Mutations of a helical minibinder against a Streptomyces STAS domain-containing protein

The starting design was a 72-residue minibinder that laid its first and third helices against a largely helical surface of a STAS domain-containing protein from Streptomyces. All structures and effects on binding reported here were computed, not measured.

Target sequence: MDEPVTPSFGTGPHTVRLALTGDLDYDSCAELLERVRRALDDGGEVQELHLDCRELGLVDSMGLSTLLQIHRSACRDGIALHLADVGPALRRLLELTGTYEYLTTPRQYEPPAESGHGRS

Starting binder sequence: SLNPMVSEQIGENYKLVEDLGRITGKEHRVERAKRKVEKIDKEAREMIRNGESEKSIKRMMRKKLMEVILKL

Folding the sequences together gives this model.
Amino acid sequence: MDEPVTPSFGTGPHTVRLALTGDLDYDSCAELLERVRRALDDGGEVQELHLDCRELGLVDSMGLSTLLQIHRSACRDGIALHLADVGPALRRLLELTGTYEYLTTPRQYEPPAESGHGRS
Amino acid sequence: SLNPMVSEQIGENYKLVEDLGRITGKEHRVERAKRKVEKIDKEAREMIRNGESEKSIKRMMRKKLMEVILKL
Repeated sequence: MDEPVTPSFGTGPHTVRLALTGDLDYDSCAELLERVRRALDDGGEVQELHLDCRELGLVDSMGLSTLLQIHRSACRDGIALHLADVGPALRRLLELTGTYEYLTTPRQYEPPAESGHGRS
Repeated sequence: SLNPMVSEQIGENYKLVEDLGRITGKEHRVERAKRKVEKIDKEAREMIRNGESEKSIKRMMRKKLMEVILKL
């Protein structure tokens, strides 16, 4: 008779939003990582993490590494990362390093079943 | 002590280069980039032996790593 045709989506995706302010460098990277961990733990059923970059200052190589680390960690947990309101300086860094689409494009669902695939 | 800081930073630099190679489809350039990171490590340790400040060492490492990843 009736089958579970689709999973029930009685609620929309849980979205956690964090505003980035100031520079993203060695001192602030640890704070950002802790904020993200805490926000995702508190959210419980988070499906999307939005980092608002409107007030973000300088991002150096440590900052880029941290953003990639957050993206990798979120993907492992089935959480889509979005960078919102990326300013011109950060956009240029992401374009020059080839990471712009990787960090700004919503991802299709992708089960993390195997750890043998190339990481990142 | 500055040696643990340099070691931790160099490890993060290798991870960043590996991630960028994978993300951008440039895995064939990763080994060359890692050799450049090794040169940064050697320069940082020379600066430690010469008594240079932590600030100068960090500035050199970050500047040269940025050059490596922009040319990957």

On binder helix 1, Gln9 and Glu12 rested on target Met62, and Leu16 on target Ser61, Leu64 and Ser65. Further along, Asp19 formed a salt bridge with target Arg72, Ile23 met target Leu68 and Tyr102, and Thr24 met target Gly98. On binder helix 3, Arg62 paired with target Asp60, while Leu65, Met66, Ile69 and Leu70 covered a patch including target Ser61, Leu93, Leu96 and Thr97. Each candidate was built on the incumbent, the best design so far, and compared with it.

(1) Computationally, the candidate carrying T24N and I69Y bound less well than the starting design, which was retained. Binder Asn24 added a hydrogen bond to the backbone of target Thr97, but Tyr69 lost the contact that Ile69 had made with that threonine. The aromatic ring may have fitted poorly, although this pairing did not separate the two effects.

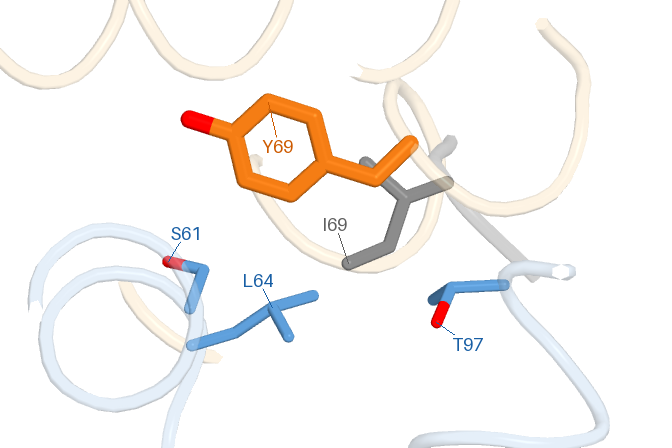
I69Y beside target Ser61, Leu64 and Thr97, with the old side chain gray, the new one orange and target residues blue. These views use one predicted model apiece and draw its polar contacts as dashes; the text counts only contacts that most of the models share.

(2) I23N sharply weakened predicted affinity and was discarded. Binder Ile23 had lain against target Leu68 and Tyr102, whereas the asparagine variant could not be placed reliably on the target. A polar amide was probably a poor partner for these largely nonpolar side chains.

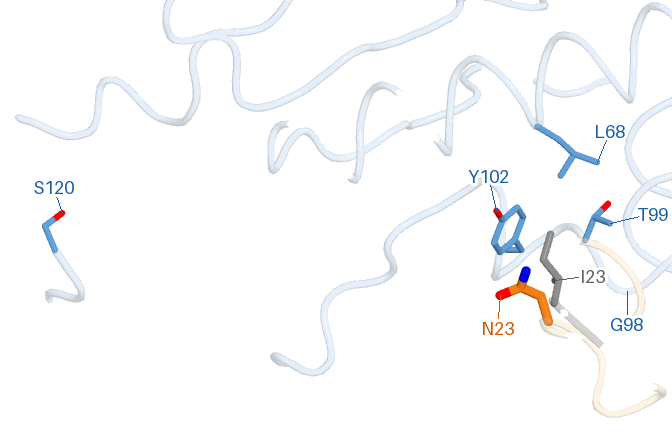
I23N with target Leu68, Gly98, Thr99 and Tyr102.

(3) With R22D and I23W, the modelled interaction was strongly disfavored, and neither mutation was kept. No dependable bound arrangement emerged. Binder Arg22 had made no lasting target contact, so crowding by tryptophan near target Leu68 and Tyr102 was a plausible cause, but the charge reversal could also have contributed.

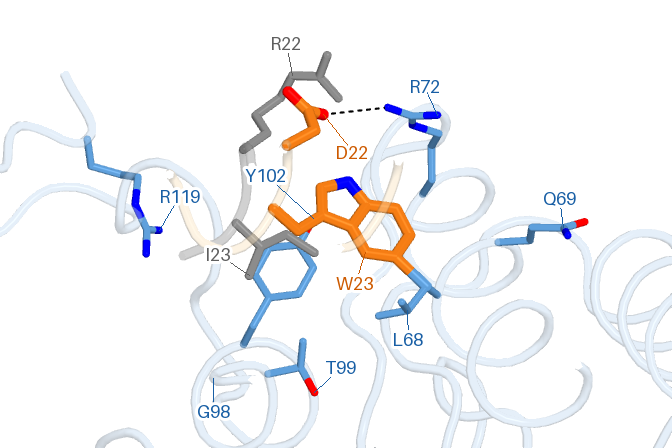
I23W and R22D near target Leu68, Arg72 and Tyr102.

(4) The E8R, D19L and R62P candidate was predicted to bind better and became the incumbent. It gave up two salt bridges, largely for packing: binder Leu19 lay on target Leu68 and Arg72, while Pro62 met target Tyr26 and Asp60 and formed a backbone hydrogen bond to target Ser61. Binder Arg8 had no stable partner. This comparison alone could not apportion the gain.

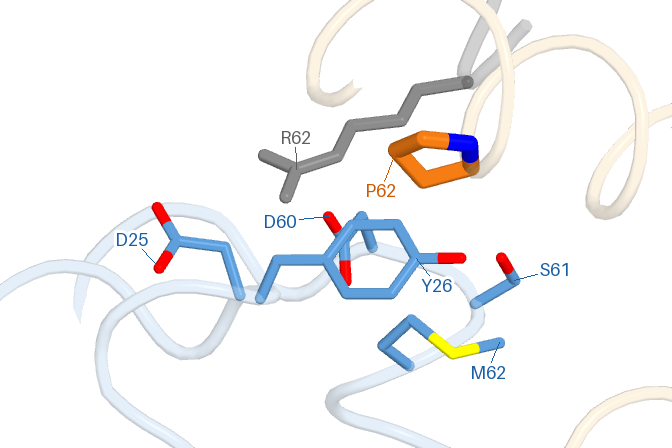
R62P among target Asp25, Tyr26, Asp60, Ser61 and Met62.

(5) By the model's reckoning, the E12M candidate was about as good a binder as the incumbent, which stayed. Binder Glu12 had hydrogen-bonded to target Gln69, whereas Met12 only grazed target Ser65, Thr66 and Gln69. Target Tyr26 gained a hydrogen bond with the backbone of binder Met5 but lost contact with binder Pro62, so the changes may have cancelled.

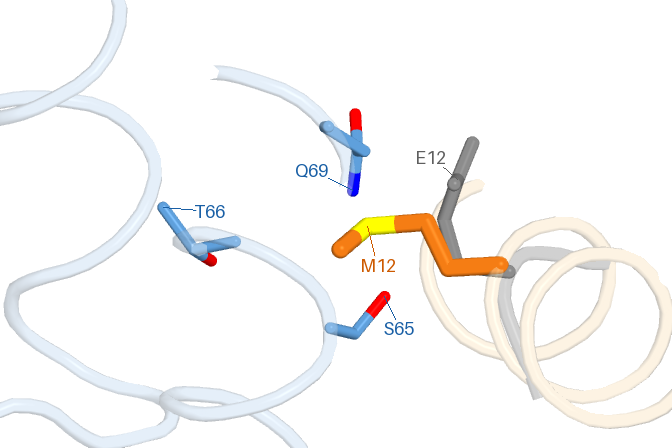
E12M with target Ser65, Thr66 and Gln69.

(6) The M61Q and P62K candidate was expected to bind less tightly than the incumbent and was dropped. Binder Lys62 formed a salt bridge with target Asp60, but binder positions 58, 61 and 62 all lost contact with target Tyr26, and Lys58 lost its bridge to target Asp27. The new charge pair apparently did not repay these losses.

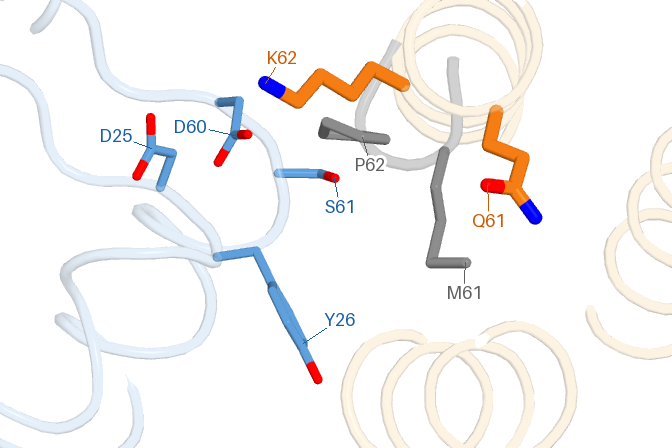
P62K and M61Q near target Asp25, Tyr26, Asp60 and Ser61.

(7) The candidate carrying N13V and I69Y bound far less well in the computation and was rejected. Binder position 13 merely brushed target Met62 with either side chain, while Tyr69 again gave up target Thr97, touching Ser61 instead. Valine's low helix propensity may have added to the cost.

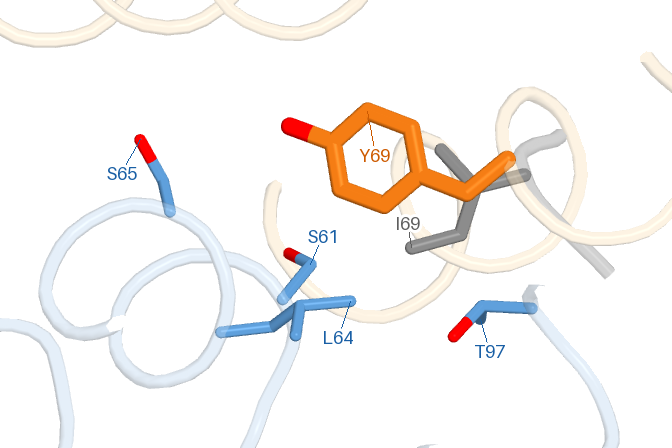
I69Y with target Ser61, Leu64, Ser65 and Thr97.

(8) R8E and L19D together improved predicted affinity and were carried forward. Binder Asp19 traded leucine's packing for the original salt bridge to target Arg72, the likelier source of the gain because position 8 made no persistent contact either way. The new incumbent differed from the start only by R62P, which implied that proline was favorable in that background.

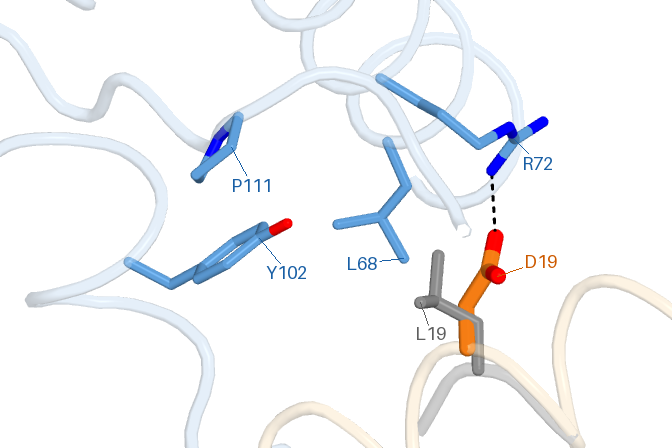
L19D with target Leu68, Arg72 and Tyr102.

(9) Under K15Y, the modelled interaction was disfavored, and the lysine was kept. Binder Lys15 had only skimmed target Arg72, and Tyr15 found no regular partner. Removing a positive charge near arginine might have been expected to help, and the contacts did not explain the loss.

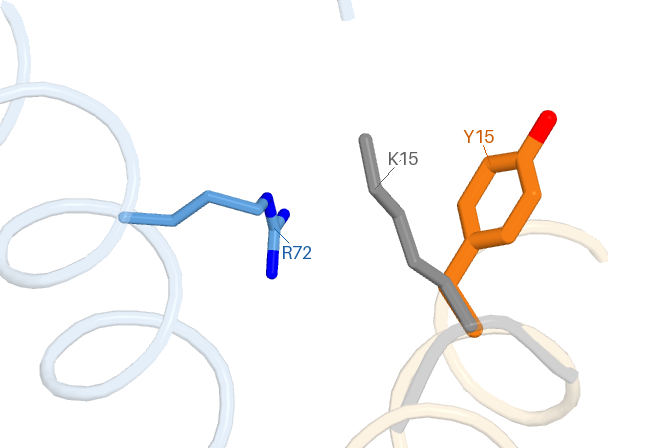
K15Y beside target Arg72.

(10) The T24Y candidate was predicted to bind far worse and was set aside. Binder Thr24 had sat against Gly98 in a target loop, and the tyrosine variant yielded no trustworthy complex. Packing against glycine means approaching the backbone closely, which probably left too little room for a ring.

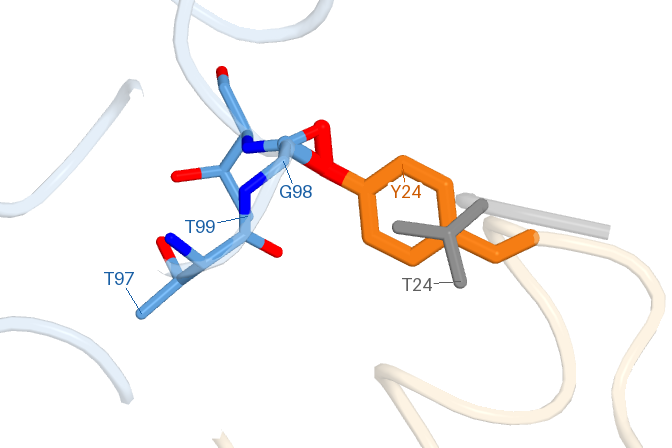
T24Y with target Thr97, Gly98 and Thr99.

(11) The model rated the N13A candidate a stronger binder, and it became the incumbent. Neither side chain at binder position 13 held a target contact. Nearby, however, binder Glu8 gained packing on target Tyr26, and Glu12 gained packing on target Met62 and a hydrogen bond to Ser65, although some contacts elsewhere lapsed. Alanine favors helices and may have acted indirectly by steadying helix 1.

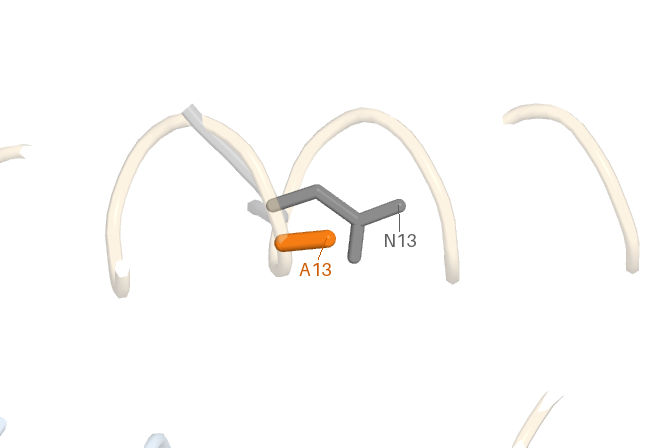
N13A, with no target residue near enough to be drawn.

(12) The Q9M and H28G candidate was expected to bind about as well as the incumbent and was not adopted. Binder Met9 lay on target Tyr26 and Met62 just as glutamine had, suggesting that the amide was dispensable. Position 28, on binder helix 2, engaged the target in neither form.

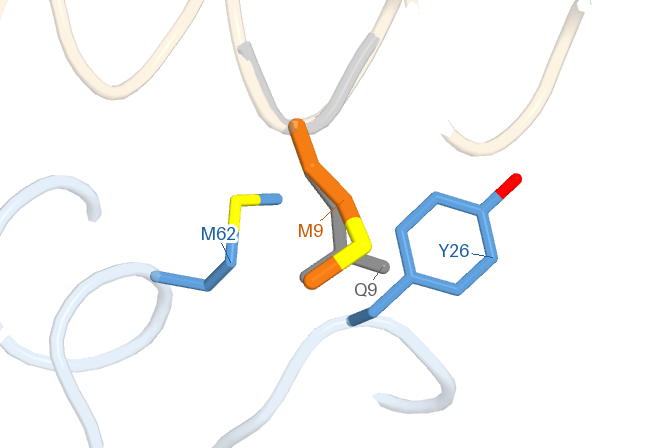
Q9M with target Tyr26 and Met62.

(13) Computationally, the candidate carrying L20H and L65H bound comparably to the incumbent, which remained. Both binder leucines had been at the margin of the interface. Binder His20 packed against target Thr97 and hydrogen-bonded to its backbone, while His65 still only brushed target Ser61. The cost of partly burying a polar ring may have offset the added contacts.

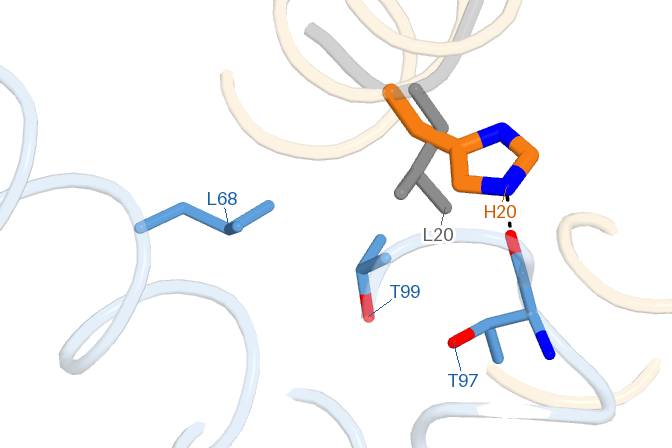
L20H with target Leu68, Thr97 and Thr99.

(14) E12M with P62R raised predicted affinity, and both were carried forward. Binder Met12 now lay against target Tyr26, Cys29 and Met62, a suitably hydrophobic setting, and its backbone hydrogen-bonded to target Ser65. Binder Arg62 bridged to both Asp25 and Asp60 of the target. E12M alone had been neutral and proline had earlier outperformed arginine, so the benefit probably depended on the combination or on the background, which now included Ala13.

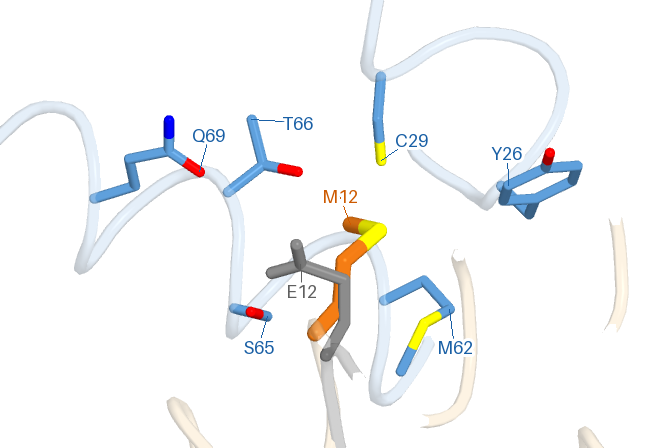
E12M among target Tyr26, Cys29, Met62 and Ser65.

(15) With I69Y alone, the modelled interaction was strongly disfavored, and isoleucine was retained. Binder Tyr69 kept contact with target Ser61 but lost Thr97, as in both earlier pairings. Binder Met12 also lost its hold on target Tyr26, Cys29 and Ser65, suggesting that the bulky ring disturbed the seating of the whole binder.

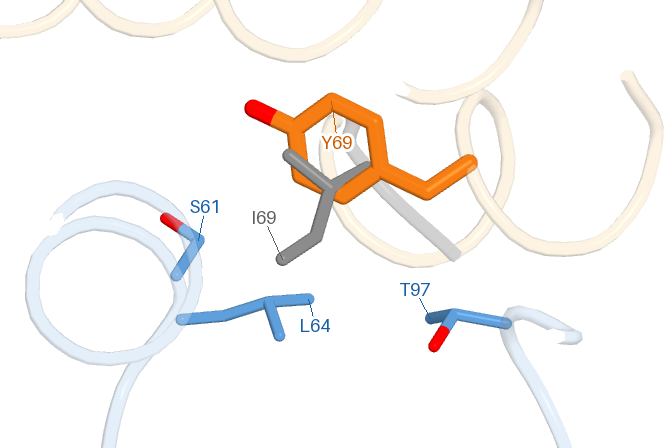
I69Y near target Ser61, Leu64 and Thr97.

(16) The I23V candidate was predicted to bind about the same, leaving the incumbent in place. Binder Val23 still reached target Tyr102 but no longer Leu68 or Thr99. Set against the asparagine and tryptophan results, this suggested that a compact hydrophobic side chain on Tyr102 was sufficient.

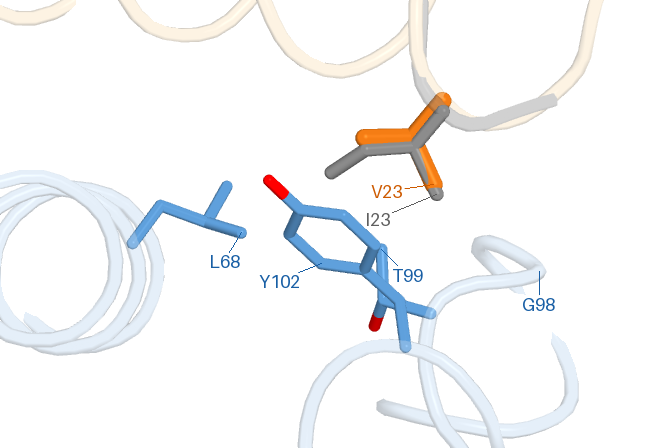
I23V with target Leu68, Gly98, Thr99 and Tyr102.

Candidate 14 was the best design overall, with a confidently modelled interface and far better predicted binding than the start. Because binder positions 8, 19 and 62 had reverted, its only net mutations were E12M and N13A.

Final binder sequence: SLNPMVSEQIGMAYKLVEDLGRITGKEHRVERAKRKVEKIDKEAREMIRNGESEKSIKRMMRKKLMEVILKL

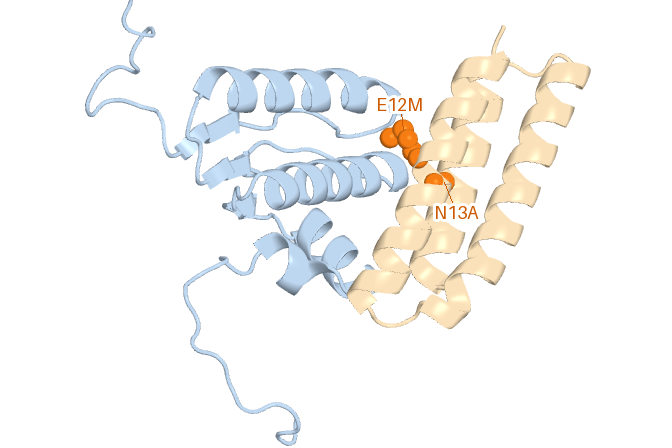
The final complex, with the target pale blue, the binder pale orange and the side chains changed by E12M and N13A as orange spheres.

The predictions favored a binder that combined nonpolar packing with complementary charges along two helices. On helix 1, this meant glutamine or methionine at 9 and, in the final background, methionine at 12 against target Tyr26 and Met62, supported by alanine at 13. The same helix supplied Leu16 against target Leu64, an acidic residue at 19 facing target Arg72, isoleucine or valine at 23 on target Tyr102, and a small residue at 24 beside target Gly98.

On helix 3, the preferred design placed Ile69 on target Thr97. Binder Met66 and Leu70 covered target Leu93 and Leu96, and Lys58 paired with target Asp27, though these three positions, like Leu16, were never varied. Binder position 62 could serve through either proline packing or arginine salt bridges, depending on context. The predictions argued against tyrosine at binder positions 15, 24 and 69, against asparagine at 23 and, less certainly, against tryptophan there.